How does a binder grip a surface where greasy side chains lie among charged ones? The target here is the bacterial large ribosomal subunit protein uL24. Its strands present Val91, Ala93, Ile100 and Val102 near Glu89 and Lys90, while a loop from Gly107 to Lys112 mixes small, aromatic and charged residues. Covering nonpolar groups releases ordered water, but covering polar groups costs energy unless they find new partners. All structures and binding effects that follow are inferred by computation, not observed.

The target sequence is: MAKAKVHVKKGDTVMVISGKSAGKKGKVLEVMPKEGRLVVEGANIAKRHTRPTQKMPQGGIVEKEAPMAGSNVMIFCPKCNAPRRINKEKVTAGGREKRIRVCNKCGEAFDK

The starting binder, a nanobody, is: QVQLVESGGGLVQPGRSLRLSCAASGYTGSFVYMAWYRQAPGKQRELVASILRGGSTDYADSVKGRFTISRDNGKNTVYLQMNSLKPEDTAVYYCNVQPPEYWGQGTQVTVSS

This is the structural model for those sequences.
């Protein structure tokens, strides 16, 4: 089986580019690499009726971000103020090669 | 032709501070990676601190909490604020930028009584 791959990382700011949440911008809360999916803050909100629990014995309605396909998002470049593709730049840091994710248009670095 | 000009080195007493600057001239782009390295006599050059265009930083353990790297992308300039200097910080400090890879000529920092 081919391994699913998600081009963004937890903590990245992304824009949803397709589906019901298209146009929403948010941080990546979770990445599910094996499924090729992710959770984006404020996007793909599902309303759930919760069952009674010890902490919430009455239950209730909870709104929570549901996972979406990685292909539905693009990384958001704050300098361009737009969704962008990712290029990788090779640098040597402390004697080791590293690949830095950068905006394909302006070169702004996305890695921390 | 690209030139990296380091400044701000010197002789200081332990516990004092210095601020290093490195300005790149002759380059019209913006570097993704900027860093300070240092080399004491008889030792290998070591990474001190690095900073990415987006502001993410990394520090050698020996300088964490004492040194701060920063950059001004508009001026293609990287800074190193060195507080609480110790004799073991004595070295030639080199500015490094990538890509492309360029190195400065180095500036001497000496911490001694």
């Amino acid at each position: 089986m081919a391994k699913a791959k998600v081009h963004v990382k937890k903590g990245d700011t992304v824009m949803v580019i397709s589906g019901k949440s298209a146009g929403k911008k948010g941080k990546v809360l979770e990445v599910m690499p094996k499924e090729g999916r992710l959770v984006v803050e404020g996007a793909n909100i599902a309303k759930r009726h919760t069952r009674p629990t010890q902490k919430m014995p009455q239950g209730g309605i909870v709104e929570k971000e549901a996972p979406m396909a990685g292909s539905n998002v693009m990384i958001f470049c704050p300098k361009c103020n737009a969704p962008r593709r990712i290029n990788k730049e090779k640098v040597t840091a402390g004697g080791r090669e590293k690949r830095i994710r950068v905006c394909n248009k302006c070169g702004e670095a996305f890695d921390k | 032709q690209v030139q990296l000009v380091e400044s701000g080195g010197g002789l200081v007493q332990p516990g004092r501070s210095l601020r290093l600057s490195c300005a790149a001239s002759g380059y019209t782009g913006s570097f993704v990676y900027m860093a300070w390295y240092r080399q004491a006599p008889g030792k290998q050059r070591e990474l001190v601190a690095s900073i990415l265009r987006g502001g993410s930083t990394d520090y050698a353990d020996s300088v964490k909490g004492r040194f701060t790297i920063s950059r001004d992308n508009g001026k293609n300039t990287v800074y190193l604020q060195m507080n609480s200097l110790k004799p073991e910080d004595t070295a030639v400090y080199y500015c490094n930028v990538q890509p492309p890879e360029y190195w400065g000529q180095g500036t001497q920092v000496t911490v001694s009584s």

Residues are numbered sequentially along each chain, without an antibody numbering scheme. At the outset, the binder's CDR1 residues Val32 and Tyr33 cover the target's nonpolar strand residues, and framework Tyr37 and Leu47 meet target Gly94. In CDR2, Leu52 lies against target Ile100 and Ala109, while Arg53 and Ser56 reach the target loop. In CDR3, Gln98 and Pro99 follow the strand from target Glu89 to Thr92. Each round is compared with the parent, the best design so far.

Round 1 makes the swap Q98H, and predicted affinity is far lower. The parent's Gln98 rests against target Val91 and Thr92 and hydrogen-bonds to the Thr92 backbone, whereas the variant cannot be placed reliably. Histidine is also polar, but it may not reproduce the reach and bonding geometry of glutamine.

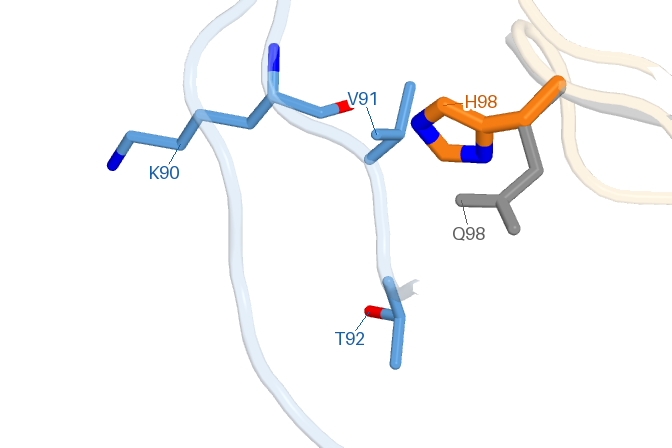
Q98H overlaid on the parent's pose near target Lys90, Val91 and Thr92, with the old side chain gray, the new one orange and target residues blue. Dashes in these pictures mark polar contacts in a single prediction; the discussion ignores those that don't recur across predictions.

Round 2 combines R53Y, S56D and P99K, for a large predicted loss. In the parent, these positions meet target Gly107, Lys112 and Glu89, respectively. Aspartate near lysine and lysine near glutamate look attractive on paper, yet no dependable pose emerges, and we cannot single out a cause.

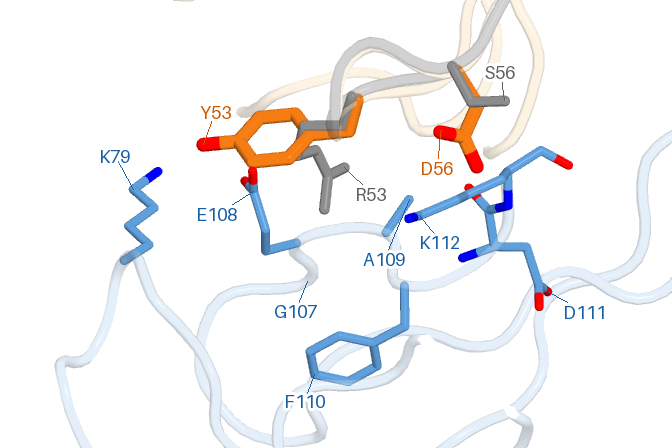
R53Y and S56D overlaid on the parent's pose beside target Gly107 through Lys112.

With R53S, S56T and P99V in round 3, the modelled interaction gets stronger. Ser53 keeps arginine's hydrogen bond to the target's Gly107 backbone and adds one to that of Ala109. Thr56 stays against target Lys112 and gains a bond to the Asp111 backbone. Val99 touches target Glu89 as proline did, and binder Leu47 now reaches target Ala93. The added backbone bonds plausibly help, though no swap is tested alone. This design becomes the parent.

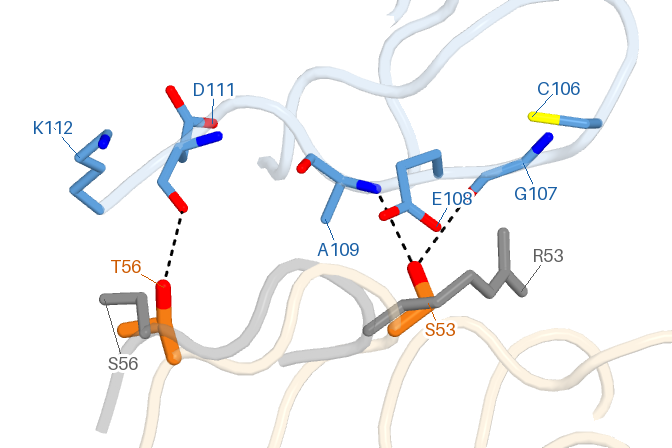
R53S and S56T with target Gly107, Ala109, Asp111 and Lys112.

In round 4, S53V brings a large predicted loss. Ser53 bonds to the backbone of target Gly107 and Ala109, but the valine variant has no trustworthy placement. A branched hydrocarbon side chain cannot hydrogen-bond, and probably suits this polar backbone poorly.

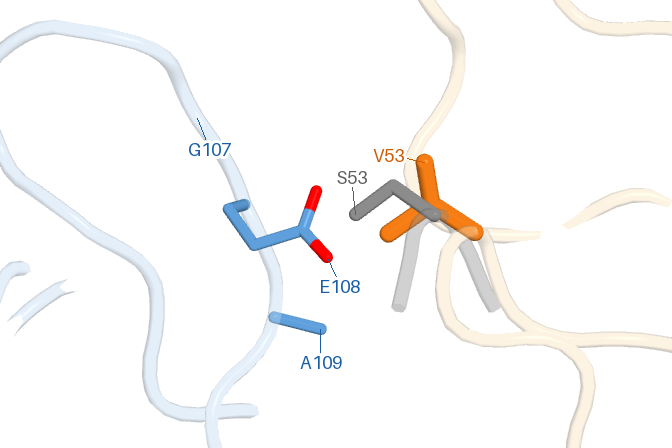
S53V beside target Gly107, Glu108 and Ala109.

Round 5 pairs Q98M with V99P, and the modelled interaction gets much weaker. The pose is too uncertain to preserve a clear contact with target Glu89, Val91 or Thr92. Proline was tolerated in the starting design, so suspicion falls on methionine, which resembles glutamine in length but lacks its amide. That remains an inference.

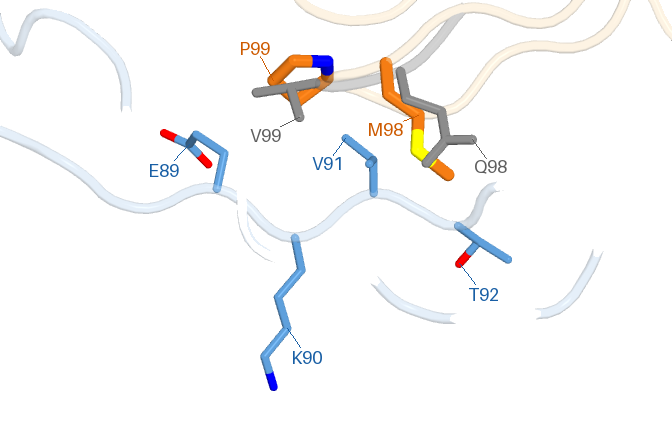
Q98M and V99P overlaid on the parent's pose along target Glu89 to Thr92.

Y33F, in round 6, leaves predicted affinity about the same. Phenylalanine covers target Val91 and Ala93 just as tyrosine does, suggesting that the ring does the work and the hydroxyl is dispensable. With no clear gain, the parent keeps Tyr33.

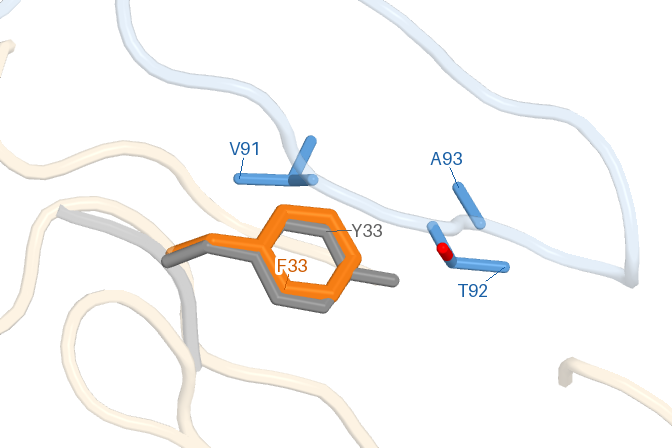
Y33F next to target Val91, Thr92 and Ala93.

Round 7 introduces S53N and T56N, giving a predicted gain. Asn53 retains the bonds to the target backbone at Gly107 and Ala109 and now also leans on Glu108. Asn56 matches threonine, bonding to the Asp111 backbone and touching Lys112. The new contact is at 53, but the credit belongs to the pair, and both asparagines are carried forward.

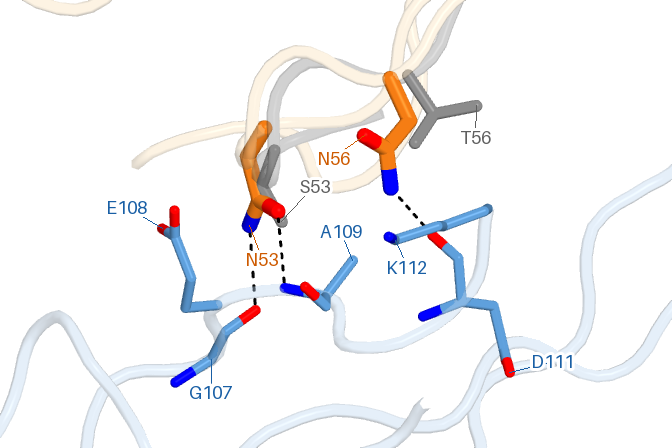
S53N and T56N with target Gly107, Glu108, Ala109, Asp111 and Lys112.

After G54Y in round 8, predicted affinity is much lower. Gly54 only grazes target Glu108, whereas tyrosine spreads across Pro78, Glu108, Ala109 and Lys112, and binder Tyr37 gains contact with target Gly94. The contacts alone do not explain the loss. The bulky ring may strain CDR2 or cover polar groups without satisfying them.

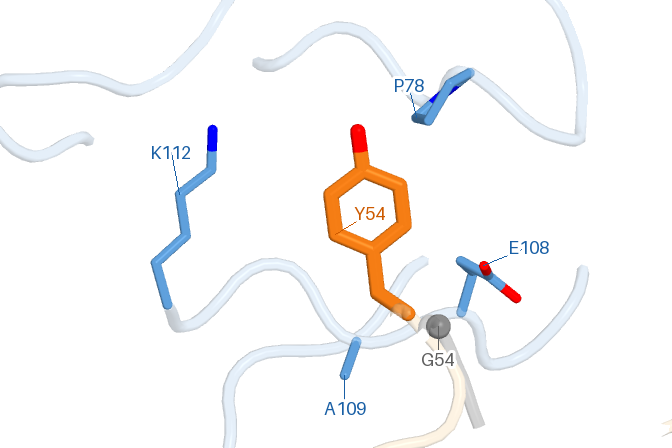
G54Y among target Pro78, Glu108, Ala109 and Lys112.

Round 9 tries L52H, N56T and V99W, and the result is a large predicted loss. The binder adopts a different pose. Position 52 leaves target Ile100 and Ala109 to hydrogen-bond with Glu89, and position 56 loses its hold on Asp111 and Lys112. Trp99 moves from Glu89 onto Val91, Ile100, Val102, Gly107 and Ala109, bonding to the Gly107 backbone. Its broad footprint apparently cannot replace the original arrangement.

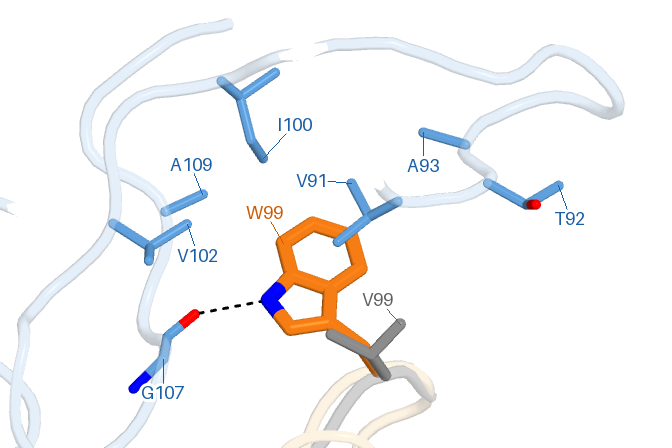
V99W with the old binder overlaid on the new pose, near target Val91, Ile100, Val102, Gly107 and Ala109.

The swaps in round 10 are G54F and V99I, and the modelled interaction becomes far weaker. The parent's positions 54 and 99 lie by target Glu108 and Glu89, but the variant's placement is unresolved. Phenylalanine may share tyrosine's difficulty at 54, although isoleucine could contribute too.

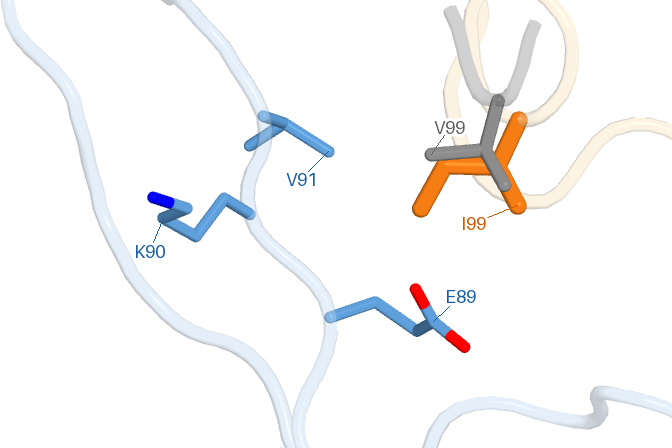
V99I alongside target Glu89, Lys90 and Val91.

Round 11 tests Y33D, and predicted affinity drops sharply. The ring that covered target Val91 and Ala93 is gone, and no credible pose remains. A short carboxylate offers little nonpolar surface and is costly to strip of water, which likely makes it a poor partner for these residues.

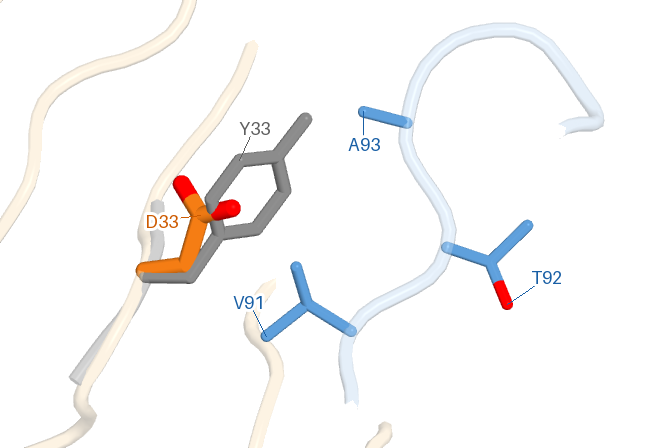
Y33D overlaid on the parent's pose by target Val91, Thr92 and Ala93.

V32T, Y33R and N53D together give a large predicted loss in round 12. The variant's contacts are uncertain. The swaps add polarity where the parent meets target Val102, Val91 and Ala93, and put negative charge next to target Glu108. Any of these changes could be responsible.

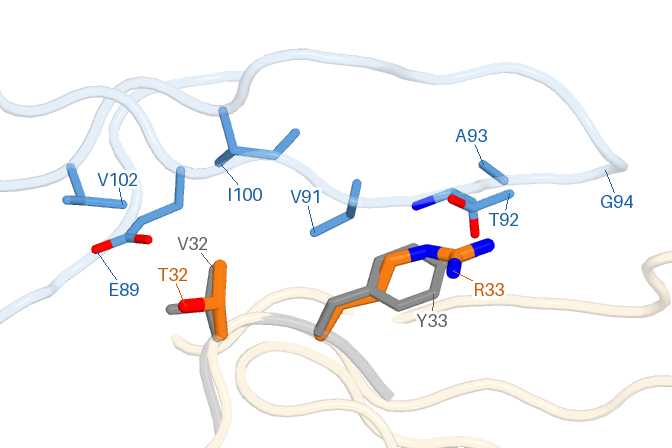
Y33R and V32T overlaid on the parent's pose near target Val91, Ala93, Ile100 and Val102.

In round 13, Y33K makes the modelled interaction much weaker. Tyrosine's contact with target Val91 and Ala93 gives way to an ill-defined pose. Since both charges fare badly here while phenylalanine is tolerated, the patch seems to want an uncharged, ring-like surface.

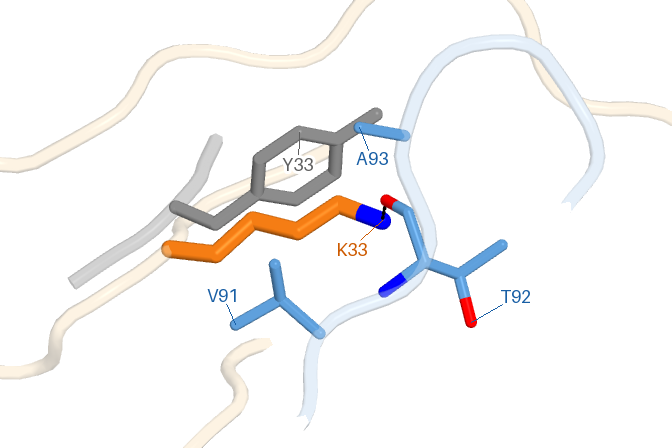
Y33K beside target Val91, Thr92 and Ala93.

Round 14 changes CDR2 with L52F, N53E and G54R, and predicted affinity falls a long way. The parent fits Leu52 against target Ile100 and Ala109, with Asn53 bonded to the loop backbone. The variant enlarges all three side chains and cannot be positioned with confidence. Crowding is plausible, but so is a cost from the new charges.

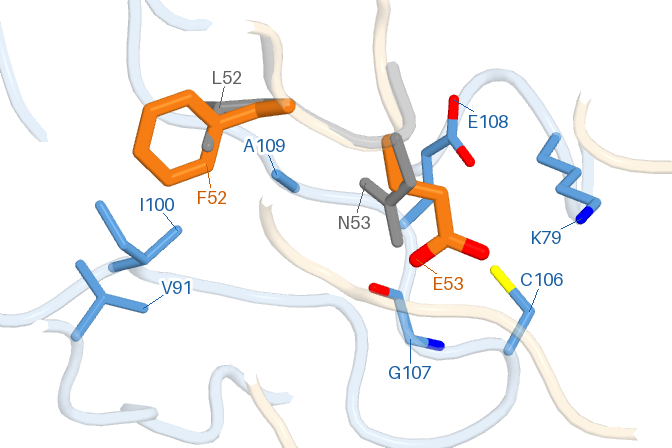
L52F and N53E overlaid on the parent's pose near target Ile100 and Cys106 through Ala109.

Round 15 brings N56H, with essentially no predicted change. Histidine still touches target Lys112, and the backbone hydrogen bond shifts from Asp111 to Lys112. One bond appears to stand in for the other, so this position has some latitude. Asn56 stays in the parent.

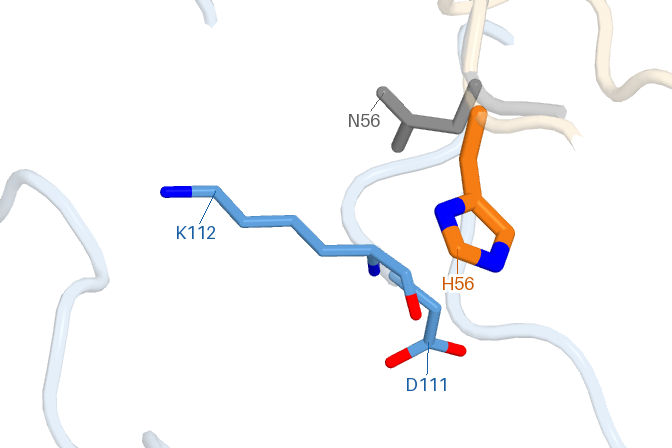
N56H next to target Asp111 and Lys112.

For N56W and V99H in round 16, the predicted loss is large. The parent's contacts with target Asp111, Lys112 and Glu89 have no reliable counterpart in the variant. Tryptophan may exceed the room that accommodates histidine at 56, but the swap at 99 could equally be at fault.

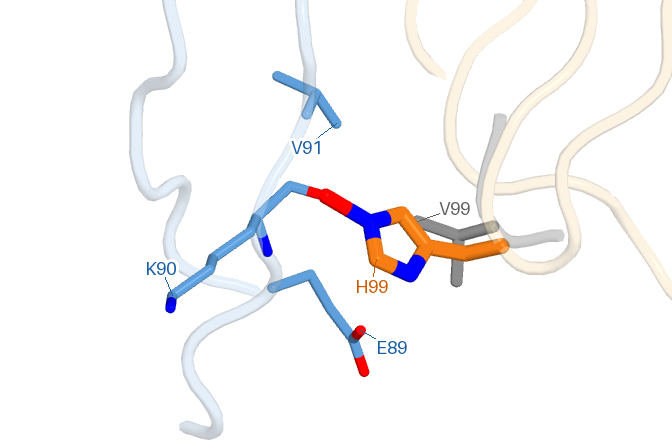
V99H near target Glu89, Lys90 and Val91.

Round 17 makes the swap G54N, and predicted affinity is higher. Where glycine only brushed target Glu108, asparagine settles against Glu108 and Ala109 and hydrogen-bonds to the backbone of Ala109 and Asp111. This swap stands alone, so it earns the credit. Unlike tyrosine's ring, a compact amide seems to fill the space while satisfying the loop's polar groups. The variant becomes the parent.

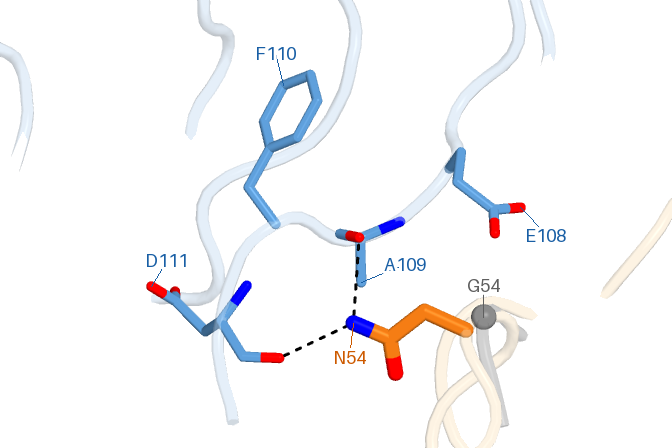
G54N with target Glu108, Ala109, Phe110 and Asp111.

With V32Y, Q98P and V99I in round 18, the modelled interaction weakens greatly. The parent's hold on target Val102 and on the strand around Thr92 gives way to an uncertain placement. Proline has neither glutamine's amide nor a backbone NH, and tyrosine may crowd Val102, but these effects cannot be separated.

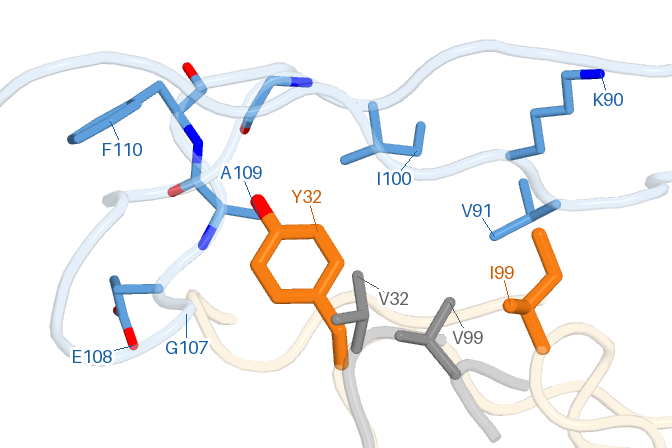
V32Y and V99I overlaid on the parent's pose near target Lys90, Val91, Ile100 and Gly107 through Phe110.

Round 19 combines Y33H, L52R and N53D, for a large predicted loss. No convincing pose is found. The swaps put polar or charged groups where the parent covers target Val91, Ala93, Ile100 and Ala109, and a carboxylate beside target Glu108. Each is a possible liability.

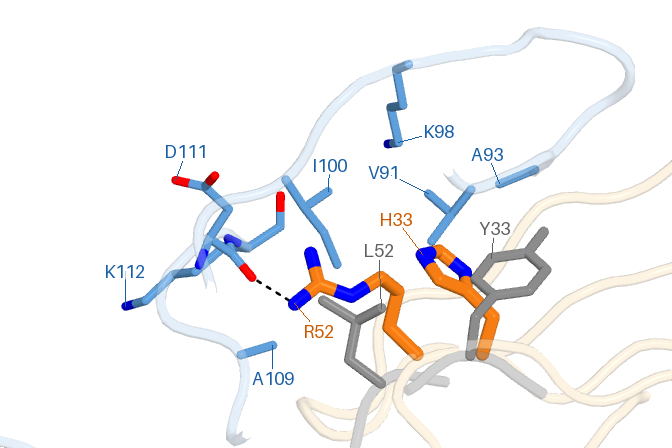
L52R and Y33H overlaid on the parent's pose by target Val91, Ala93, Ile100 and Ala109.

The best design overall comes from round 17 and differs from the start by R53N, G54N, S56N and P99V. Its predicted affinity is far higher than the starting design's, and its interface is modelled with confidence.

Its sequence is: QVQLVESGGGLVQPGRSLRLSCAASGYTGSFVYMAWYRQAPGKQRELVASILNNGNTDYADSVKGRFTISRDNGKNTVYLQMNSLKPEDTAVYYCNVQVPEYWGQGTQVTVSS

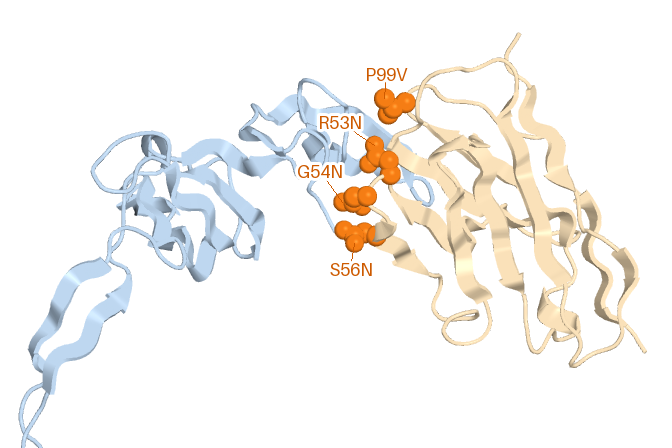
The whole final complex, with the target pale blue, the binder pale orange and side chains that differ from the start as orange spheres.

What does this target want from a binder? On its strands, the predictions favor nonpolar cover: tyrosine or phenylalanine at binder position 33 over target Val91 and Ala93, Val32 against target Val102, and Leu52 against target Ile100 and Ala109. The evidence for 32 and 52 is less direct, since they change only alongside other positions. Binder Gln98 is worth keeping for its bond to the target's Thr92 backbone, with valine or proline beside it at 99. Framework Tyr37 bonds to the target backbone at Thr92 and Gly94, and Leu47 covers Ala93 and Gly94, though neither is varied.

Along the target loop from Gly107 to Lys112, the predictions favor compact, neutral side chains that can hydrogen-bond to backbone: asparagine at binder positions 53, 54 and 56, with histidine comparable at 56. They disfavor charge at 33, valine at 53, a bulky aromatic ring at 54 and histidine in place of Gln98. Although the site carries many charges, the predicted gains go with satisfying its backbone while keeping its nonpolar patch covered.